# Swapping side chains in a nanobody against a TFIIS-type domain

The target is a TFIIS-type domain-containing protein from a marine sediment metagenome.

Target sequence: MFEDLVKIKKQGKYIENANPNICPYCNSFSITQYAIRQLSPETYERIAKCGMCNKEWHIIYDRYMISATIVF

Starting nanobody, numbered sequentially along the chain: QVQLQESGGGLVQAGGSLRLSCAASGSIFSSDKMGWYRQAPGKQRELVAVIREGRTKYADSVKGRFTISRDNAKNTVYLQMDSLRPEDTAVYYCNADRFLPDFQSYWGQGTQVTVSS

Predicted structure:
């Protein structure tokens, strides 16, 4: 079991089945993603930044990069 | 540089079908994720369907009615839309995401789909 992911979901705000290419704060499409790391055998994490409003958030992808969860 | 061009949108009656195409100019990798998103007036753009390396995912609202497919030889992704409803009315956008070596994301200009009752 990936305990850190369970803890993130318990602590707060997340959006499952997210569109990883749209800023969740301002709906801008000006998104960069970087800093990929593997959190578990089944998940990867990236940091995303909006070029319009400059806010940052995390994206949790499945291993195939098909499903995305935004974590605030 | 990759550019995406959608086509196949238009006006159709409820219960009808449309097939959207998205042609890429430039190099699209077989490992790139491609997909379709849509935006209705006053709503946020939402995922419709994605495909990567033969794996697909659909929004619940279109599952069983829409089919995404991809022809790597033609650098083209398709969205077959059957049993269309007025609620499917939106601008449909093509997207391609490349994850390696660096993240790159490409969007088309959109094509309008209007479903009349």
């Amino acid at each position: 079991m990936f305990e850190d992911l369970v803890k993130i979901k318990k602590q707060g705000k997340y959006i499952e089945n997210a569109n990883p290419n749209i800023c969740p704060y301002c709906n801008s499409f000006s998104i960069t993603q970087y800093a990929i790391r593997q959190l578990s055998p089944e998940t990867y994490e990236r940091i995303a930044k909006c070029g319009m409003c400059n806010k940052e958030w995390h994206i949790i992808y499945d291993r195939y990069m098909i499903s995305a969860t935004i974590v605030f | 540089q990759v550019q995406l061009q959608e086509s196949g949108g238009g006006l159709v009656q409820a219960g009808g079908s449309l097939r959207l195409s998205c042609a890429a100019s430039g190099s699209i990798f077989s490992s790139d994720k491609m997909g379709w998103y849509r935006q209705a007036p006053g709503k946020q753009r939402e995922l419709v369907a994605v495909i990567r390396e033969g794996r697909t995912k659909y929004a619940d609202s279109v599952k069983g009615r829409f089919t995404i497919s991809r022809d790597n030889a033609k650098n083209t992704v398709y969205l077959q839309m059957d049993s269309l409803r007025p609620e499917d009315t939106a601008v449909y956008y093509c997207n391609a995401d490349r994850f390696l070596p660096d993240f790159q994301s490409y969007w088309g200009q959109g094509t309008q789909v209007t479903v009349s009752s």

Every structure and binding effect here is computed, and none is measured.

## F103W

In what direction, if any, does F103W move binding to the target?

Prediction: Upward.

The starting nanobody has no reliable placement on the target. With tryptophan in CDR3 it finds one, and W103 rests against target I31, T32 and Q33. The larger ring plausibly covers more of this strand than phenylalanine can. This mutant becomes the running best.

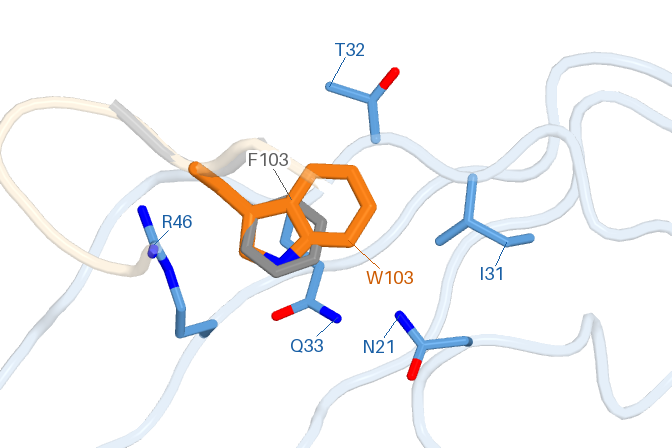
F103W, with the old side chain gray, the new one orange, and target N21, I31, T32, Q33 and R46 blue. These views use one predicted model apiece and draw its polar contacts as dashes; only those that persist from model to model count as bonds in the text.

## K57Y

Does the K57Y mutant gain or lose affinity?

Prediction: It loses a great deal.

In the running best, K57 of CDR2 lies against target I66, presumably through its hydrocarbon stem. With tyrosine, no convincing complex emerges. A rigid ring may fit poorly where lysine can bend, and K57 stays.

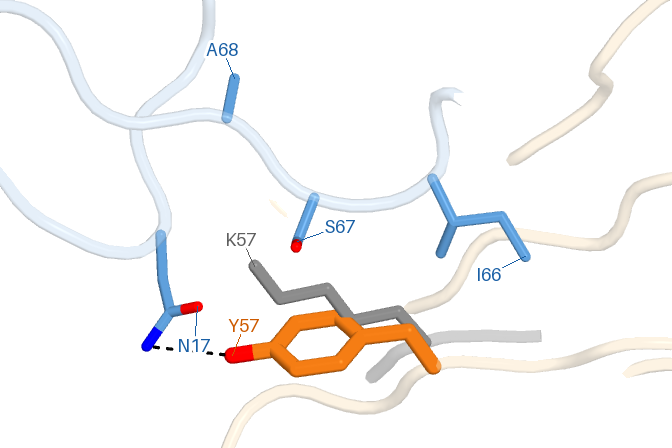
K57Y beside target N17, I66, S67 and A68.

## V50L/N95F/L100R

Does V50L/N95F/L100R damage binding?

Prediction: It does; binding suffers badly.

Before the swaps, V50 of CDR2 sits against target I66, while N95 and L100 of CDR3 only graze target N21 and I36, respectively. Afterward the nanobody's placement is uncertain. Added bulk or the new charge could be responsible, but no single swap can be blamed. All three are dropped.

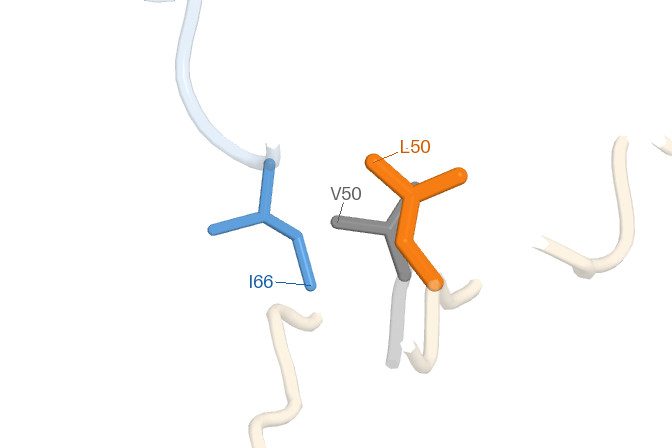
The V50L swap beside target I66.

## R52F

How is binding affected by R52F?

Prediction: Negatively, by a wide margin.

R52 of CDR2 hydrogen-bonds to the backbone of target Y64 and lies along the loop formed by Y64, M65 and I66. Phenylalanine cannot donate that bond, which may be why the mutant has no dependable binding mode. Arginine is kept.

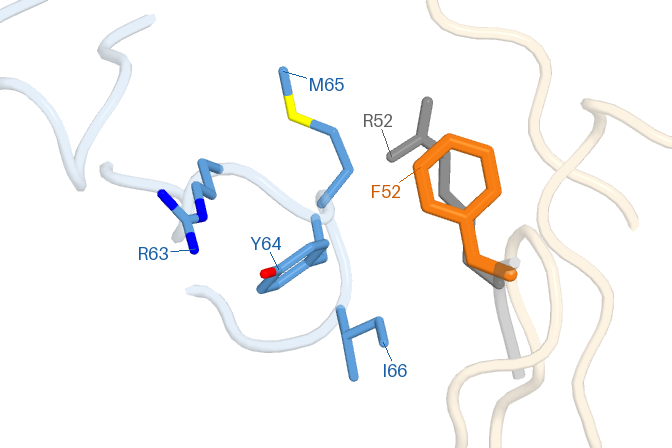
R52F with target R63, Y64, M65 and I66.

## S105F

What happens to affinity when S105F is introduced?

Prediction: Affinity falls sharply.

S105 of CDR3 only brushes target N21, yet with phenylalanine the complex is no longer well defined. A light contact need not mean spare room, and a large nonpolar ring may be a poor neighbor for that amide. Serine remains.

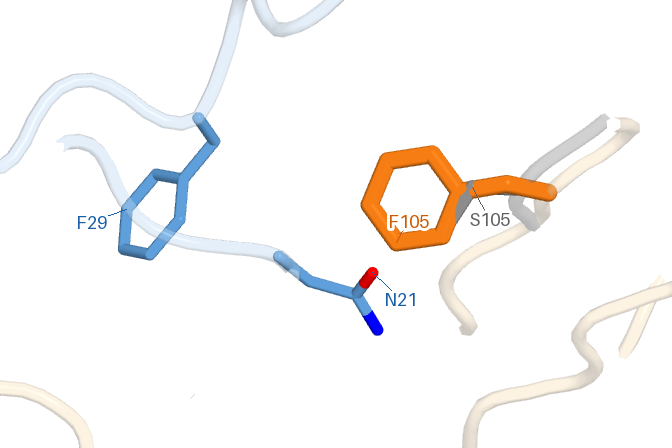
S105F near target N21 and F29.

## R52Y

Which way, if at all, does R52Y move binding?

Prediction: Steeply downward.

Unlike phenylalanine, tyrosine can donate a hydrogen bond, but this mutant also fails to settle on the target. Its hydroxyl, fixed on a stiff ring, probably cannot reach the backbone of target Y64 as arginine does. The running best is unchanged.

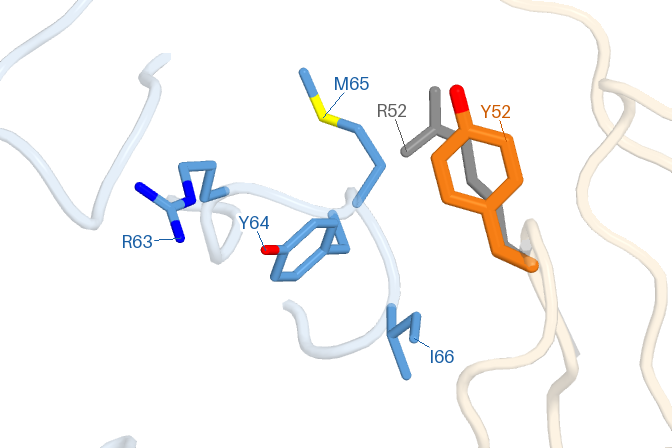
R52Y with target R63, Y64, M65 and I66.

## D97Y

Is affinity gained or lost with D97Y?

Prediction: Much of it is lost.

D97 of CDR3 forms a hydrogen bond with target N21, and the tyrosine mutant cannot be placed with confidence. A short polar side chain seems suited to that partner, whereas tyrosine would carry its polar tip much farther out. The swap is discarded.

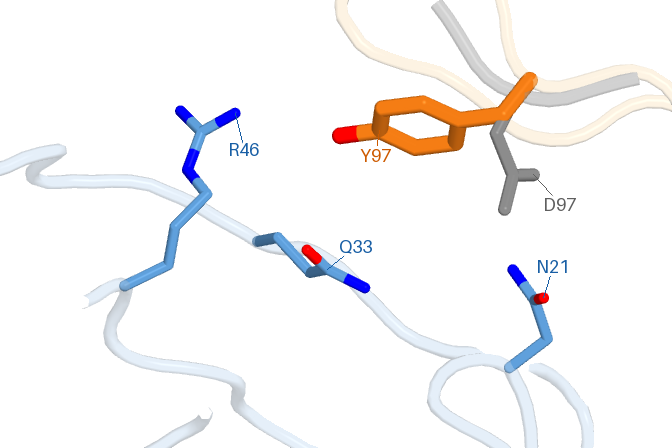
D97Y laid onto the earlier design's pose, with target N21, Q33 and R46.

## F99M

Does F99M harm binding to the target?

Prediction: It doesn't; binding improves.

Either residue at this CDR3 position nestles against target Y61 and M65 and bonds through its backbone to target R46. The gains appear next door: binder L100 now meets target M65, and the backbone of binder P101 hydrogen-bonds to target R46. Flexible methionine may let the loop seat more closely. F99M joins F103W in the running best.

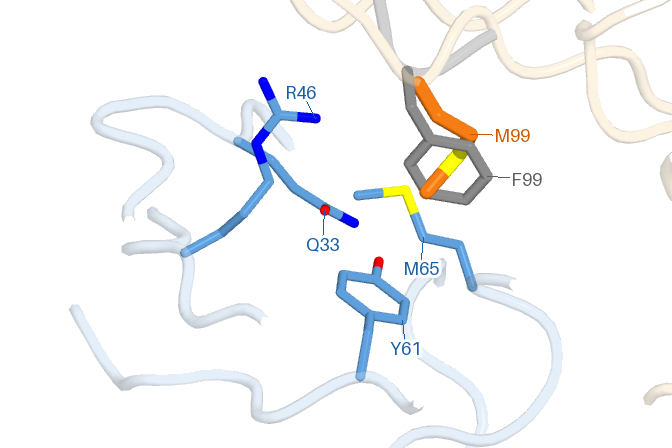
F99M among target Q33, R46, Y61 and M65.

## T56F

How does T56F affect binding?

Prediction: It doesn't, really.

Threonine at this CDR2 position only skims target I66, and phenylalanine does the same. The extra nonpolar surface apparently finds nothing to cover, so the running best keeps T56.

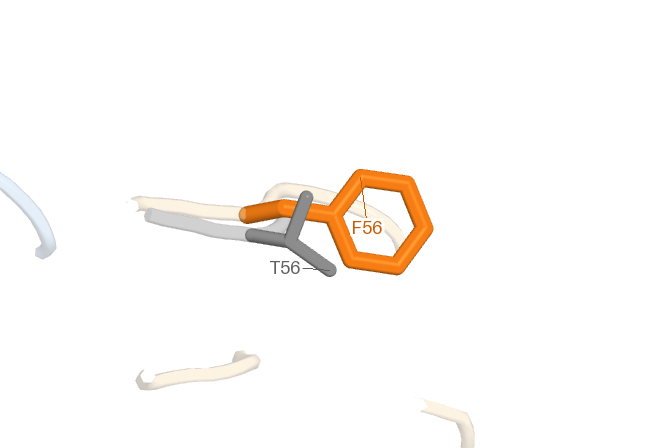
T56F, with no target residue close enough to be drawn.

## D97N/M99F/W103F

What becomes of affinity with D97N/M99F/W103F?

Prediction: It drops a long way.

These CDR3 swaps alter the contacts of D97 with target N21, M99 with target Y61 and M65, and W103 with target I31, T32 and Q33. The mutant is simply the starting sequence plus D97N, and like the start it lacks a reliable placement. Undoing both earlier gains could explain that, so we learn little about D97N itself. None is kept.

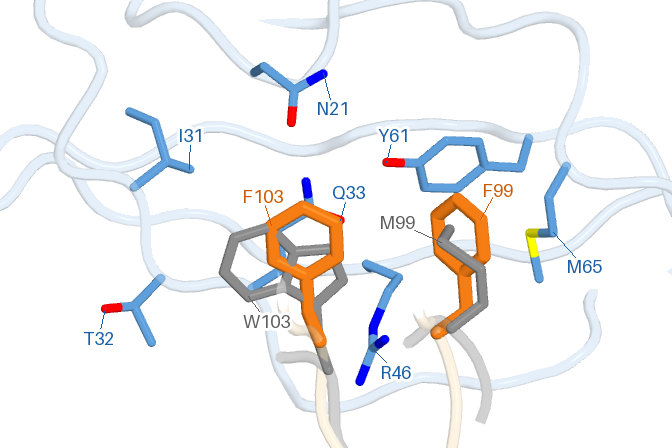
W103F and M99F with target N21, I31, T32, Q33, R46, Y61 and M65.

## M99V

In what direction, if any, does M99V shift binding?

Prediction: Far downward.

Valine is nonpolar too, yet no clear complex forms. Methionine and phenylalanine both reach target Y61 and M65. Short, branched valine may fall short of them, or strain the backbone that bonds to target R46. M99 stays.

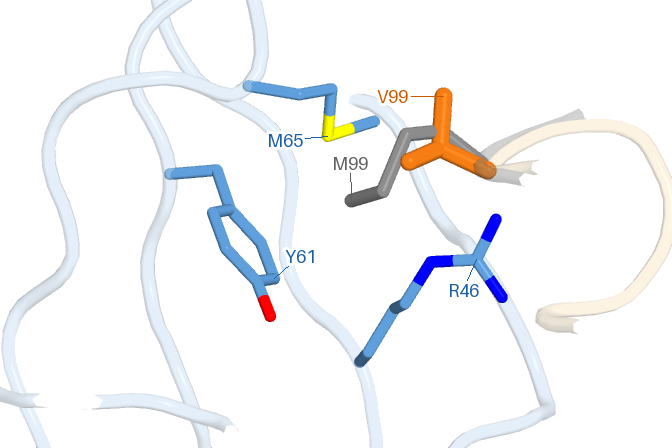
M99V beside target R46, Y61 and M65.

## L100F

Does the L100F mutant gain or lose affinity?

Prediction: Neither; affinity is about the same.

L100 of CDR3 leans on target M65. Phenylalanine keeps that contact and adds target I36 and Y44, but the backbone bond from binder P101 to target R46 disappears. The gain and the loss may cancel, and the swap is not adopted.

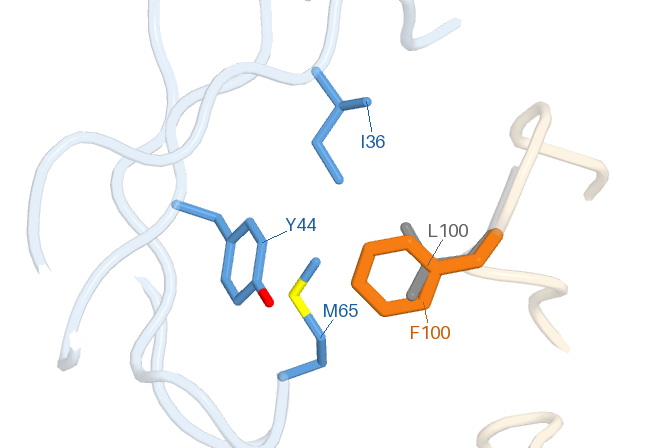
L100F with target I36, Y44 and M65.

## R55H/K57N

Is binding damaged by R55H/K57N?

Prediction: No; binding improves.

In CDR2, H55 still lies against target Y64 but gives up arginine's hydrogen bond to it. N57 preserves lysine's contact with target I66 and adds hydrogen bonds to target N17 and the I66 backbone, a job suited to an amide that both donates and accepts.

Elsewhere, binder K33 gains contact with target I66 as binder R52 loses it, and the backbone of binder R45 bonds to target N19. Neither swap is tested alone, so the credit is shared, and both enter the running best.

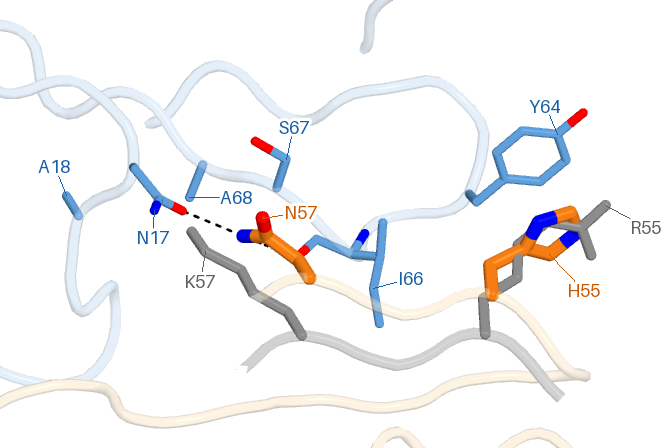
K57N and R55H with target N17, A18, Y64, I66, S67 and A68.

## E53L/D97N/L100G

How is binding affected by E53L/D97N/L100G?

Prediction: Positively.

Position 53 of CDR2 makes no lasting target contact before or after. In CDR3, N97 retains aspartate's hydrogen bond to target N21, while G100 trades leucine's contact with target M65 for a backbone bond to target R46.

Binder L47 now meets target N17, binder W107 meets target F29, and binder W103 picks up target N21 while leaving T32. Glycine may free the loop to turn its backbone toward the target, though the three effects cannot be separated. All are carried forward.

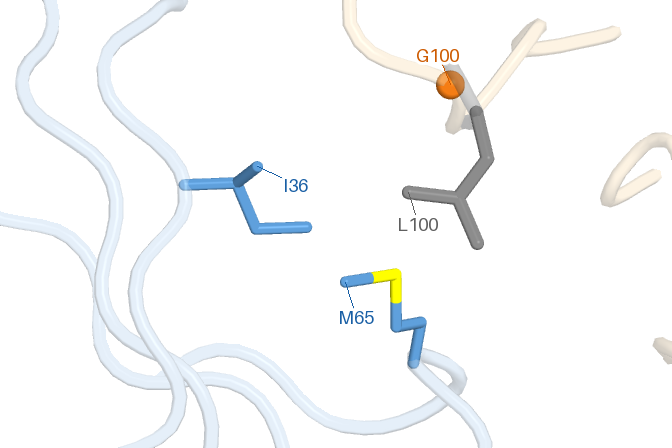
The L100G swap near target I36 and M65.

## R52Q

What happens to affinity when R52Q is introduced?

Prediction: It falls heavily.

R52 still bonds to the backbone of target Y64, and with glutamine the binding mode becomes uncertain. Glutamine is polar and flexible but shorter and uncharged. Together with the aromatic swaps, this suggests a need for arginine's reach or its charged tip. R52 is retained.

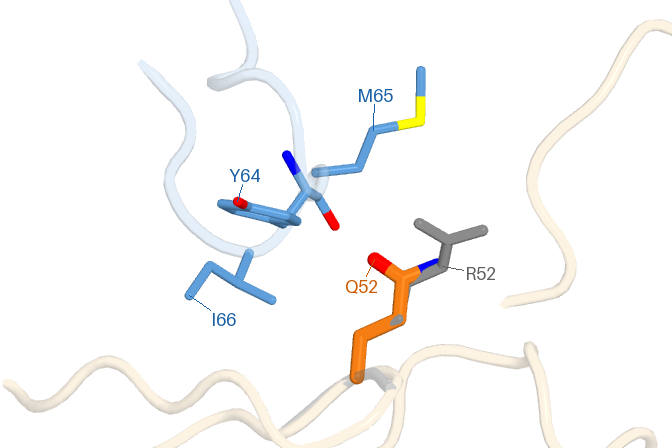
R52Q laid onto the earlier design's pose, with target Y64, M65 and I66.

## S105L

Which way, if any, does S105L move binding?

Prediction: Sharply downward.

In the running best, S105 now hydrogen-bonds to target N21. Leucine touches that residue but cannot make the bond. Binder W103 shifts from target N21 toward T32 and R46, binder L47 leaves target N17, and binder P101 loses its backbone bond to target R46. As with phenylalanine, nonpolar bulk here appears to disturb the wider interface. Serine stays.

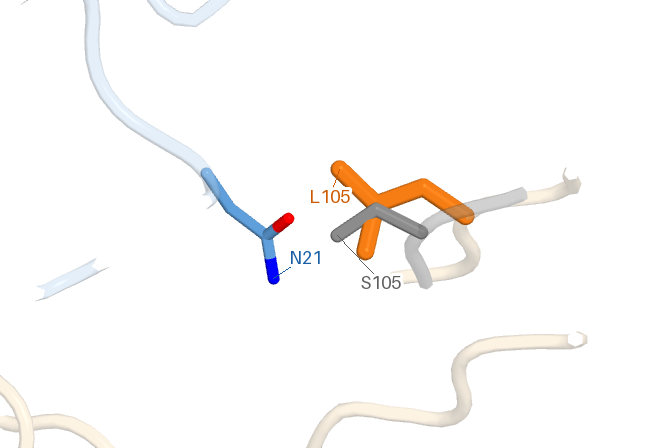
S105L beside target N21.

## N97L

Does N97L raise or lower affinity?

Prediction: It lowers it greatly.

Leucine is close to asparagine in size but cannot hydrogen-bond to target N21, and the mutant finds no trustworthy placement. Since aspartate and asparagine both make that bond, polarity seems to matter here as well as size. N97 is kept.

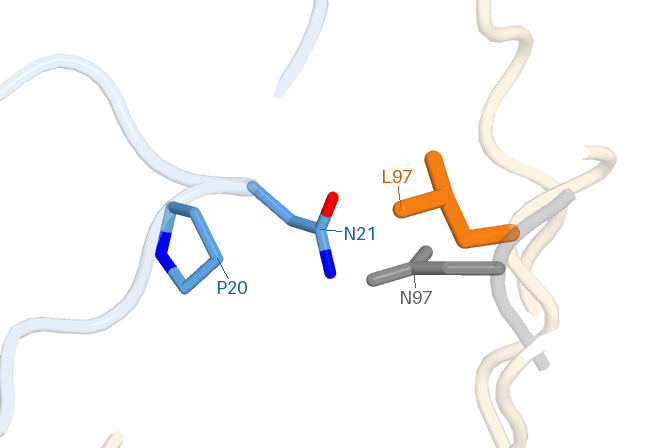
N97L with target P20 and N21.

## N57H/N97Y

Does N57H/N97Y hurt binding?

Prediction: It does, severely.

Binder N57 bonds to target N17 and the I66 backbone, and binder N97 to target N21. With rings at both positions, the complex is poorly defined. Tyrosine at 97 already fares badly alone in an earlier design, so the part played by histidine is unclear. Both asparagines remain.

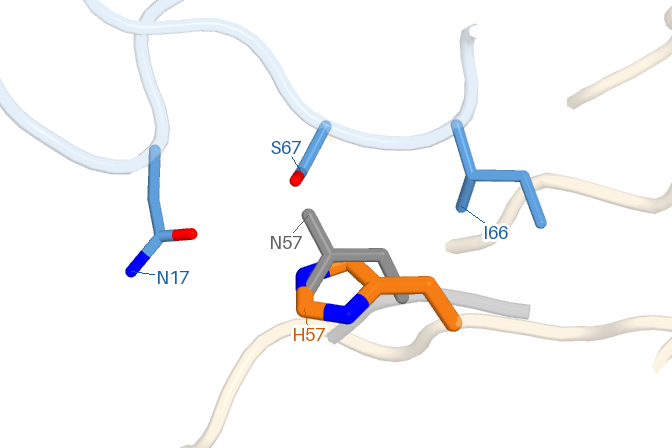
The N57H swap with target N17, I66 and S67.

## V50W/M99V

How does binding respond to V50W/M99V?

Prediction: Very negatively.

Binder V50 rests on target I66, and binder M99 on target Y61 and M65. The mutant has no convincing fit. M99V is harmful on its own earlier and could account for this. Tryptophan may add crowding, but that is not tested separately. Neither swap is kept.

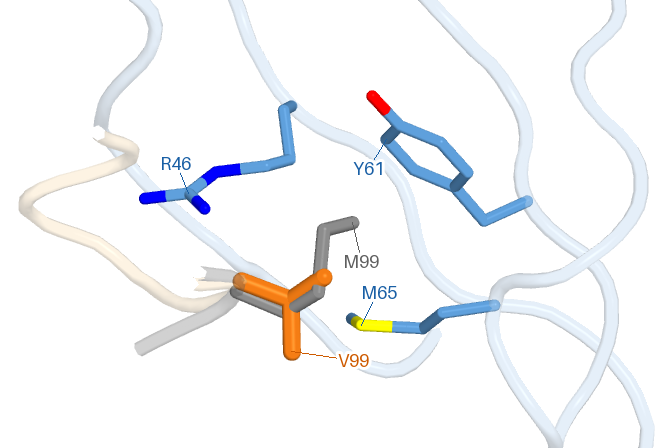
M99V laid onto the earlier design's pose, with target R46, Y61 and M65.

## The design with E53L/R55H/K57N/D97N/F99M/L100G/F103W

The overall best carries these seven swaps. It is predicted to bind far better than the start, with a confidently modelled interface.

Final sequence: QVQLQESGGGLVQAGGSLRLSCAASGSIFSSDKMGWYRQAPGKQRELVAVIRLGHTNYADSVKGRFTISRDNAKNTVYLQMDSLRPEDTAVYYCNANRMGPDWQSYWGQGTQVTVSS

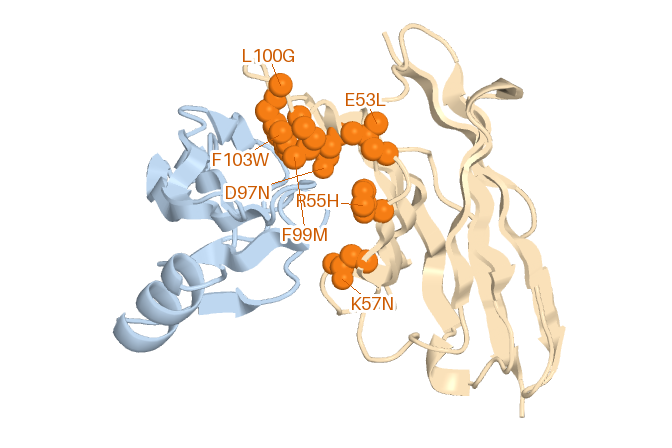
The whole final complex, with the target pale blue, the binder pale orange and the side chains that differ from the start as orange spheres.

## What this target wants from a binder

In CDR3, the predictions favor tryptophan at 103, spread over target N21, I31 and Q33, and a long, flexible nonpolar residue at 99 against target Y61 and M65. Methionine does best of those tried there. They also favor short polar partners for target N21: asparagine or aspartate at 97 and serine at 105. The backbone of binder residues 99 to 101 engages target R46, with glycine at 100 in the best design.

In CDR2, they favor arginine at 52 to reach the backbone of target Y64. Histidine at 55 and asparagine at 57 are favored as a pair, the first against target Y64 and the second bonding to target N17 and I66. Binder V50 and K33 also cover I66. Framework residues Y37, Q44, R45, L47 and W107 extend the modelled interface across the target's loop residues from N17 to F29, though no mutant tests them.

The predictions argue against replacing binder R52, shortening 99 to valine, placing tyrosine at 57, or putting bulky or nonpolar side chains at 97 and 105. Phenylalanine at 56 or 100 brings no expected gain. Of the positions tried, only 103 clearly rewards a larger side chain, and around it the predictions favor keeping the hydrogen bonds intact.